# Editing a nanobody against yeast TUM1

TUM1 is a sulfurtransferase from Saccharomyces cerevisiae. The site considered here spanned helices and loops, mixing aromatic and aliphatic side chains with charged ones.

Target sequence: MPLFDLISPKAFVKLVASEKVHRIVPVDATWYLPSWKLDNKVDFLTKPRIPNSIFFDIDAISDKKSPYPHMFPTKKVFDDAMSNLGVQKDDILVVYDRVGNFSSPRCAWTLGVMGHPKVYLLNNFNQYREFKYPLDSSKVAAFSPYPKSHYESSESFQDKEIVDYEEMFQLVKSGELAKKFNAFDARSLGRFEGTEPEPRSDIPSGHIPGTQPLPYGSLLDPETKTYPEAGEAIHATLEKALKDFHCTLDPSKPTICSCGTGVSGVIIKTALELAGVPNVRLYDGSWTEWVLKSGPEWIAENRD

The binder was a 120-residue nanobody, starting as: QVQLQESGGGLVQPGGSLRLSCAASGFTFSTYWMYWVRQAPEKGLEWVSTIASNGKETYYKDSVKGRFTVSRDNAKNTLYLQMNSLKPEDAAQYYCAAGSQDYWQLAAYRGQGTQVTVSS

Backbone model:
């Protein structure tokens, strides 16, 4: 069973109108790049949101012991955050972000990996607004309209979903990543090749040896930033992206996705899973952890 | 001071061609993603094309694919849009815009535009 399902704005509005048993909780999981100079917390409190939304802070809901950003949260961090937001296990969670399938796939995936039973990814909030569906334009002072709950996650699928640094390093060192895996990097082609700078000035650009470039923008509609939802369109989008970036995908091999810090890698992981690709995991530490732990001899540039 | 200056618009018959230019100054052009967007009278802003900072990733609105080509010359700090097989529905004010990622709606800078008119 998938960890979360895609839902269109139209289908979401129908769900809200028809669901009489379970509480539907929209989840604003907006995260902005620092260079955008936007404030996701201020935006949640002051700008229109889907009615009854909570705010899921991807920066705060992360492993507190790691020096790297956005590392998958511990059970305690996750359960405390969900409790503080007032989430209940039988809530239907519908995740969105204000950018357009940028950070919300990471949040939907995190909820699913921690075993939340019913999670949707809204495809997407930009389209929800374009279709003029209901918004709450009130200014609020809190990140949740619900009283605190006692959330306790009972399952975790981390072992099936996450590749850590040690596993990744051994796959690269042995040559098995290139040989036995489909390994994709969701960062821009220029960052992959080492010809464009990383957003952090202390991190060189380049790529993990054995990975192939699959920039996340190639798997979304370039105008609306939506996933294709029809089966033929899903496969056509993936096949075009693979061809355009000279990638191979062997369906008999397991797949690993990576990016800069483990957020945008879930964008392409989701697209691959929608296309029916099995056994797709995320290298959570991604490029930032790789560079800082491995050093320059383990940085590849240009595909030549 | 950041400036984006579009040029190359004009009047053309259906099926004709135009080449738009956007001269950039006041920022490091080669590190920015660039966009073409357009606005017809009494309509909202509409995305047309995106090009990555190194020029190797390009994306097009479905209705212009195969007819329009975006390009850039980082040595000249100039963005281009070659428009072929123009249709009446392409008539609009065309703007170039600059941002740090492929989300055109979050672009930091936008020019004043150049008018494209297509009439039979």
């Amino acid at each position: 069973m998938p960890l979360f399902d895609l839902i269109s704005p139209k289908a979401f509005v129908k769900l809200v109108a028809s669901e009489k048993v379970h509480r539907i909780v929209p989840v604003d999981a907006t995260w902005y790049l620092p260079s955008w100079k936007l404030d996701n917390k201020v935006d949640f409190l002051t700008k229109p949101r889907i009615p009854n939304s909570i705010f899921f802070d991807i920066d705060a809901i992360s492993d507190k012991k790691s020096p790297y950003p956005h590392m998958f949260p511990t059970k305690k961090v996750f359960d405390d955050a969900m409790s503080n937001l007032g989430v209940q296990k039988d809530d239907i969670l519908v995740v969105y972000d204000r950018v357009g399938n940028f950070s919300s796939p990471r949040c939907a995936w995190t909820l699913g990996v921690m075993g939340h039973p019913k999670v949707y990814l809204l495809n997407n909030f930009n389209q929800y607004r374009e279709f003029k569906y209901p918004l709450d334009s009130s200014k609020v002072a809190a990140f949740s309209p619900y009283p605190k709950s006692h959330y306790e996650s009972s399952e975790s699928f981390q072992d099936k979903e996450i590749v850590d640094y040690e596993e990744m390093f051994q796959l690269v060192k042995s040559g098995e990543l290139a040989k036995k895996f489909n390994a994709f990097d969701a960062r821009s082609l220029g960052r992959f090749e080492g010809t464009e700078p990383e957003p952090r000035s202390d991190i060189p650009s380049g790529h993990i040896p054995g990975t192939q470039p699959l920039p996340y923008g190639s798997l979304l509609d370039p105008e609306t930033k939506t996933y294709p939802e029809a089966g033929e369109a899903i496969h056509a989008t993936l096949e075009k992206a693979l061809k355009d970036f000279h990638c191979t995908l062997d369906p008999s091999k397991p797949t690993i996705c990576s990016c800069g810090t483990g957020v945008s890698g879930v964008i392409i992981k989701t697209a691959l899973e929608l296309a029916g690709v099995p056994n797709v995991r995320l290298y959570d530490g991604s490029w930032t952890e790789w560079v800082l732990k491995s050093g320059p001899e383990w940085i590849a540039e240009n595909r030549d | 001071q950041v400036q984006l200056q579009e040029s190359g618009g004009g009047l053309v018959q259906p099926g004709g061609s135009l080449r738009l230019s956007c001269a950039a100054s006041g920022f490091t052009f080669s590190t920015y993603w660039m966009y073409w967007v357009r606005q017809a009278p009494e309509k909202g802003l509409e995305w047309v094309s995106t090009i990555a900072s190194n020029g190797k990733e390009t994306y097009y609105k479905d209705s212009v694919k195969g007819r329009f080509t975006v390009s850039r010359d980082n040595a000249k700090n100039t963005l281009y849009l070659q428009m072929n097989s123009l249709k009446p529905e392409d008539a609009a004010q065309y703007y170039c815009a600059a941002g740090s990622q492929d989300y055109w709606q979050l672009a930091a800078y936008r020019g004043q535009g150049t008018q494209v008119t297509v009439s039979s």

All structures and binding changes described here were predicted by computation, not observed in experiments. Residues are numbered sequentially along each chain, not by an antibody scheme. Each step edited the working design, meaning the best binder up to that point.

## Step 1: N54→H/S100→T

N54→H/S100→T appeared to have no real effect on predicted binding. In CDR2, N54 had only grazed TUM1, whereas histidine lay against target L189 and G190 and hydrogen-bonded to the latter's backbone. In CDR3, threonine moved a hydrogen bond from target S35 to W36. Contacts lost elsewhere may have offset any gain, and neither edit was kept.

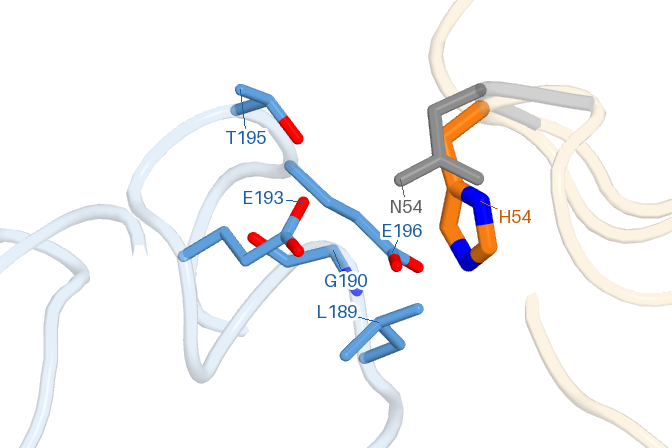
N54→H near target L189, G190, E193, T195 and E196, with the old side chain gray, the new one orange and target residues blue. Each close-up shows one of several predicted models, with close polar atoms joined by dashes; the text goes by what most predictions agree on, which may be fewer bonds.

## Step 2: Y59→K/Q101→V

With Y59→K/Q101→V, the binder was predicted to grip TUM1 far worse. Y59 in CDR2 had rested on target G217 and P222, and Q101 in CDR3 on target L33 and W36. The variant could not be placed reliably, so its contacts offered no explanation. Both edits were dropped.

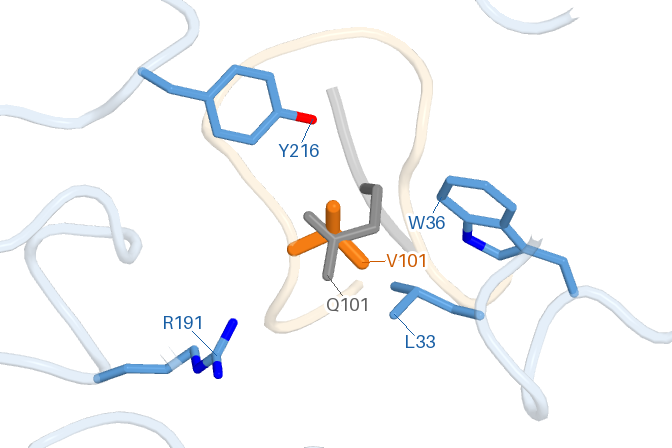
Q101→V among target L33, W36, R191 and Y216.

## Step 3: K56→Q/Q101→E/A108→E

K56→Q/Q101→E/A108→E seemed favorable to computed binding. Glutamate at 101 kept the contacts with target L33 and W36, adding a salt bridge to R191 and a hydrogen bond to Y216. Position 56 in CDR2 lost its salt bridge to target E193 but stayed against L189, while E108 in CDR3 brushed target S35 and W36. The new charge pair plausibly helped, though no edit was isolated. All three entered the working design.

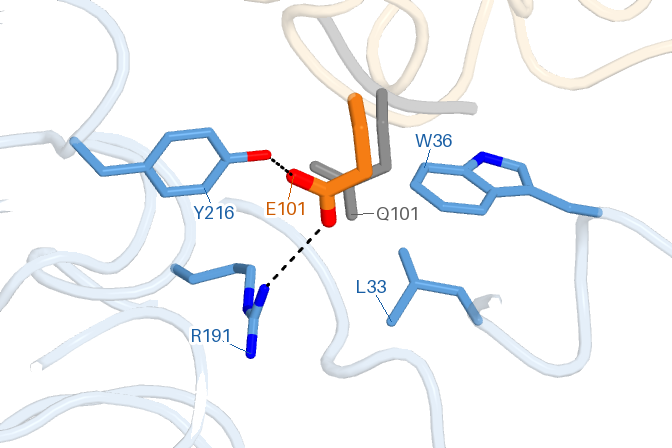
Q101→E among target L33, W36, R191 and Y216.

## Step 4: Q56→K/D102→S

Q56→K/D102→S appeared to impair predicted binding severely and was discarded. D102 in CDR3 had held target K225 through a salt bridge and a backbone hydrogen bond. No trustworthy complex emerged, but since the starting design had tolerated K56, losing the aspartate's charge was the likelier cause.

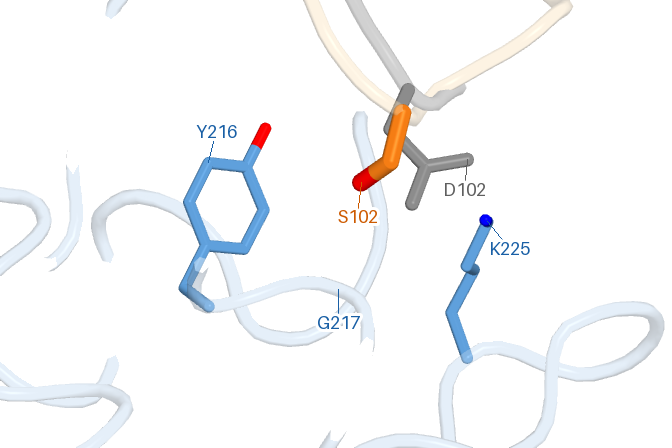
D102→S near target Y216, G217 and K225.

## Step 5: Q56→K/E101→Q/D102→N

With Q56→K/E101→Q/D102→N, the modelled grip was far weaker, and the working design stood. Two edits restored starting residues, while asparagine kept roughly the shape of D102 without its charge. The binder's placement was uncertain, but removing the acidic partners of both target R191 and K225 could account for the drop.

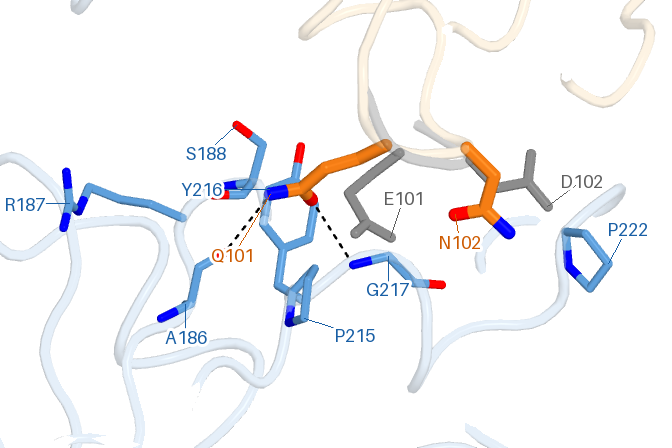
E101→Q/D102→N near target R187, Y216 and P222, with the old binder laid onto the new pose.

## Step 6: Q56→K/E101→Q/L106→D

In the working design, Q56→K/E101→Q/L106→D seemed strongly unfavorable to predicted binding and was not kept. L106 in CDR3 had nestled against target W36 and V99. Aspartate is costly to strip of water beside such nonpolar groups, although the accompanying edits and an unreliable pose left that explanation tentative.

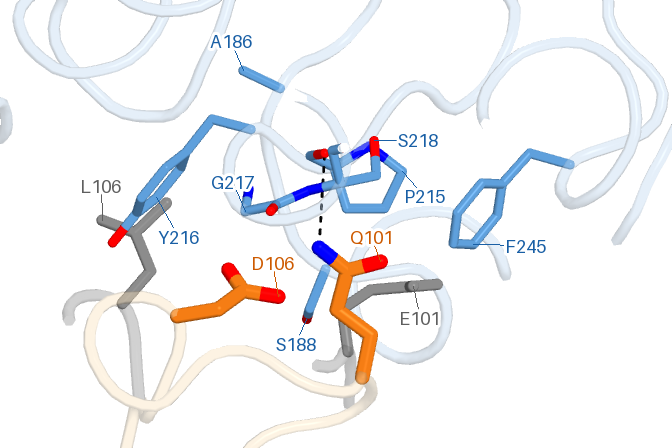
E101→Q/L106→D near target P215, Y216 and F245, with the old binder laid onto the new pose.

## Step 7: Q56→K/Y59→N/E101→Q

Q56→K/Y59→N/E101→Q appeared to weaken computed binding greatly and was set aside. It removed both the ring resting on target P222 and the charge paired with target R191. Without a dependable structure, the contributions could not be separated.

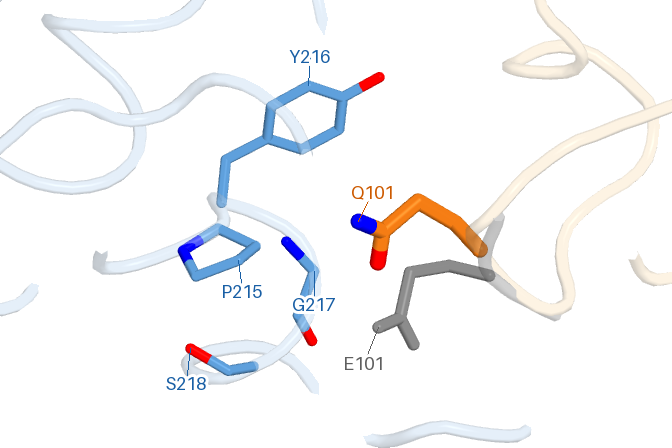
E101→Q near target P215, Y216, G217 and S218, with the old binder laid onto the new pose.

## Step 8: S100→W

With S100→W, the binder was predicted to grip TUM1 better. Serine had offered a hydrogen bond to target S35. Tryptophan lay against both S35 and W36, and its backbone hydrogen-bonded to W36. Its broad ring probably covered surface that a small side chain left exposed. CDR2 also gained hydrogen bonds to target L189, E193 and T195. The edit was carried forward.

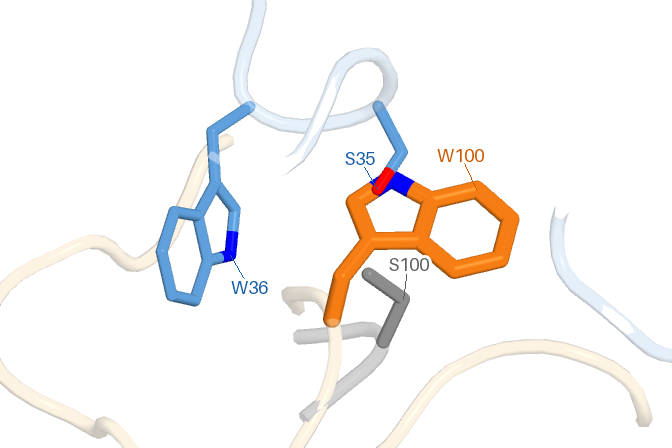
S100→W beside target S35 and W36.

## Step 9: L106→I

L106→I seemed unfavorable to modelled binding, so leucine stayed. Both side chains touched target W36, L38 and V99, so local contacts did not explain the difference. Branching nearer the backbone may have shifted the binder, whose hydrogen bonds to target E193 and T195 disappeared.

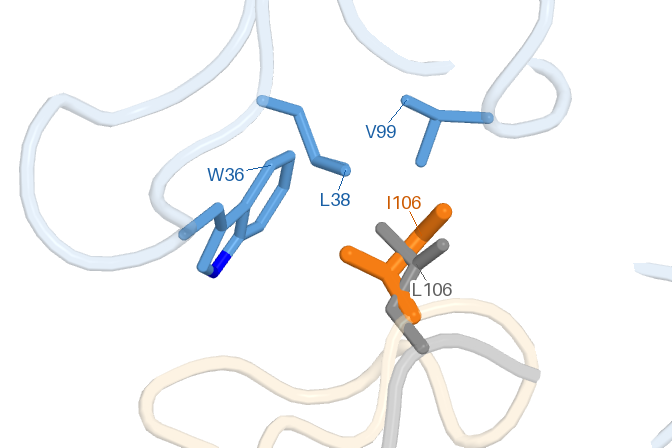
L106→I beside target W36, L38 and V99.

## Step 10: L106→F

L106→F appeared to leave predicted binding about the same and was not adopted. Like leucine, phenylalanine met target W36, L38 and V99, suggesting room for a larger nonpolar group. The hydrogen bonds to target E193 and T195 vanished here too, so their loss alone could not explain the isoleucine result.

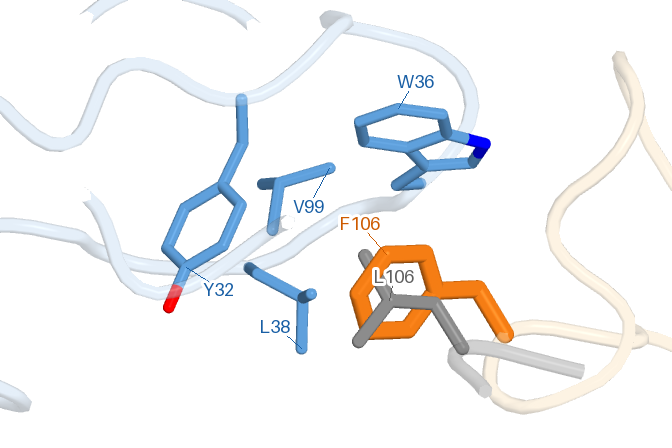
L106→F beside target Y32, W36, L38 and V99.

## Step 11: N54→T

With N54→T, the computed grip improved, and the edit joined the working design. Asparagine had hydrogen-bonded to target T195, whereas threonine sat against it. A compact side chain with a methyl group may have fitted this loop better than asparagine or histidine. The gain came despite binder E101 approaching the similarly charged target E196.

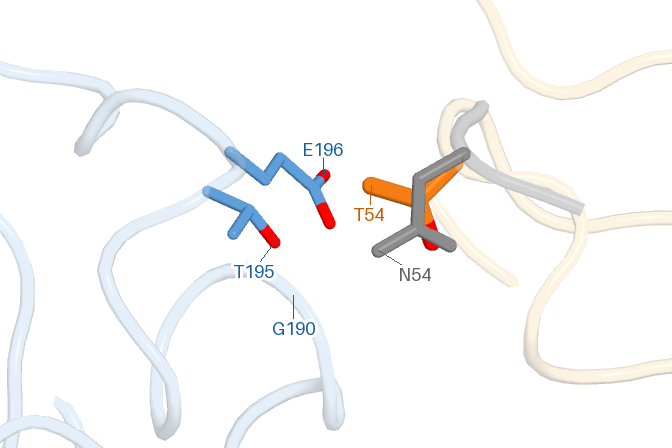
N54→T near target G190, T195 and E196.

## Step 12: Y103→M

Y103→M seemed detrimental to predicted binding and was dropped. This CDR3 tyrosine had contacted target W36, V99, G100, F102, Y216 and K225, and hydrogen-bonded to the backbones of G100 and N101. Methionine preserved much of the nonpolar contact but neither bond, suggesting that the pocket suited a ring with a polar tip.

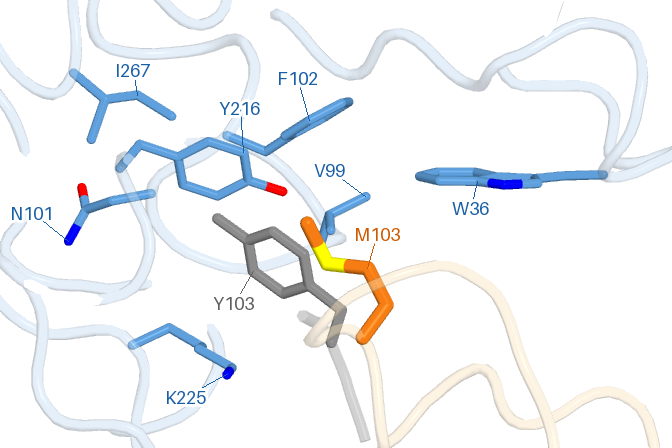
Y103→M among target W36, V99, N101, F102, Y216 and K225.

## Step 13: Y59→N

Y59→N alone appeared to impair modelled binding, though less than the combination in step 7. Asparagine still touched target P222, but presumably covered the proline less fully than an aromatic ring. Nearby, binder E57 lost its packing against target L189. Tyrosine was retained.

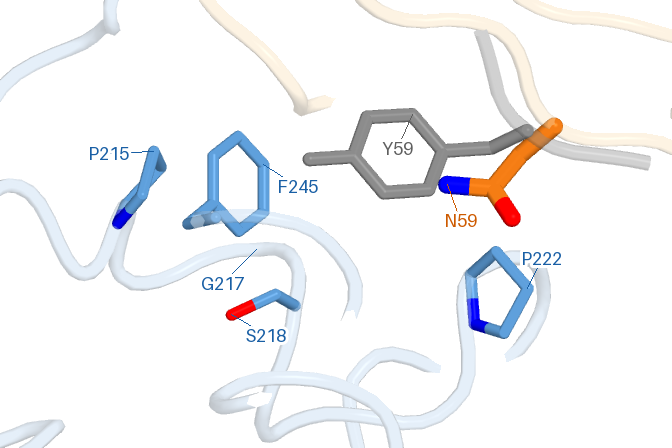
Y59→N near target P215, G217, S218, P222 and F245.

## Step 14: E108→W

With E108→W, the binder was predicted to grip TUM1 far worse, and glutamate stayed. E108 had made no consistent target contact, whereas tryptophan reached target W36. Binder W100 lost its backbone hydrogen bond to that residue, hinting at a disturbed CDR3, but the contacts did not explain so large a drop.

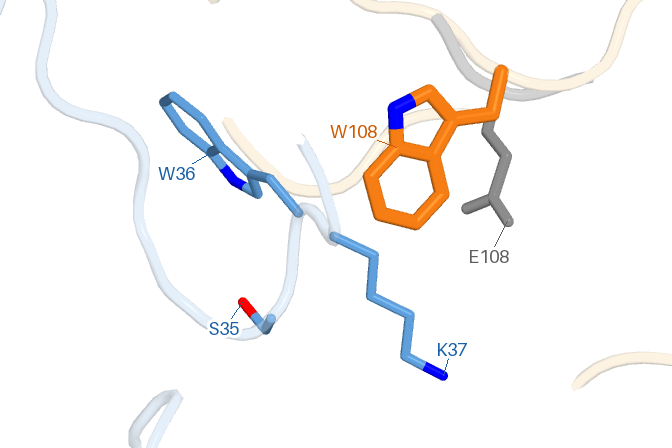
E108→W near target S35, W36 and K37.

## The design with N54→T/K56→Q/S100→W/Q101→E/A108→E

The best design combined the edits from steps 3, 8 and 11. It ranked far above the start in predicted binding, with a confidently modelled interface.

Final sequence: QVQLQESGGGLVQPGGSLRLSCAASGFTFSTYWMYWVRQAPEKGLEWVSTIASTGQETYYKDSVKGRFTVSRDNAKNTLYLQMNSLKPEDAAQYYCAAGWEDYWQLAEYRGQGTQVTVSS

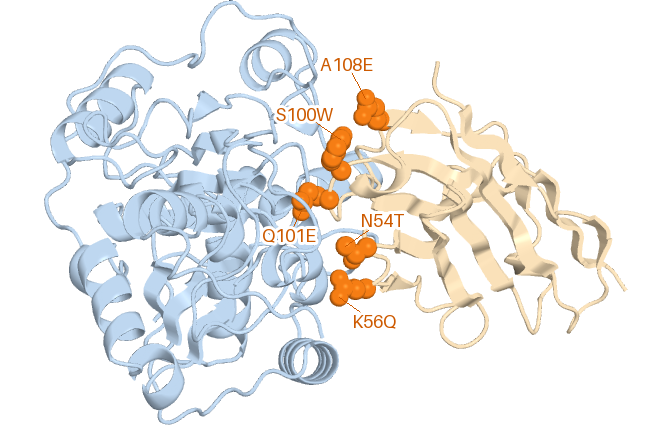
The final complex, with TUM1 pale blue, the binder pale orange and side chains differing from the start as orange spheres.

## What TUM1 wants from a binder

The predictions favored a CDR3 that gathered large side chains around target W36: tryptophan at 100, tyrosine at 103, and leucine or phenylalanine at 106. Alongside these, they favored acids at 101 and 102, facing target R191 and K225, although that evidence came only from combined edits.

In CDR2, they preferred threonine at 54 against target T195 and tyrosine at 59 against target P222. Binder W33, W47, E57, K61, W104 and Q105 also made contacts but were never varied.

The predictions argued against methionine at 103, isoleucine at 106, asparagine at 59 and especially tryptophan at 108. Less directly, they warned against neutralizing the acids at 101 and 102, or placing lysine at 59 or aspartate at 106.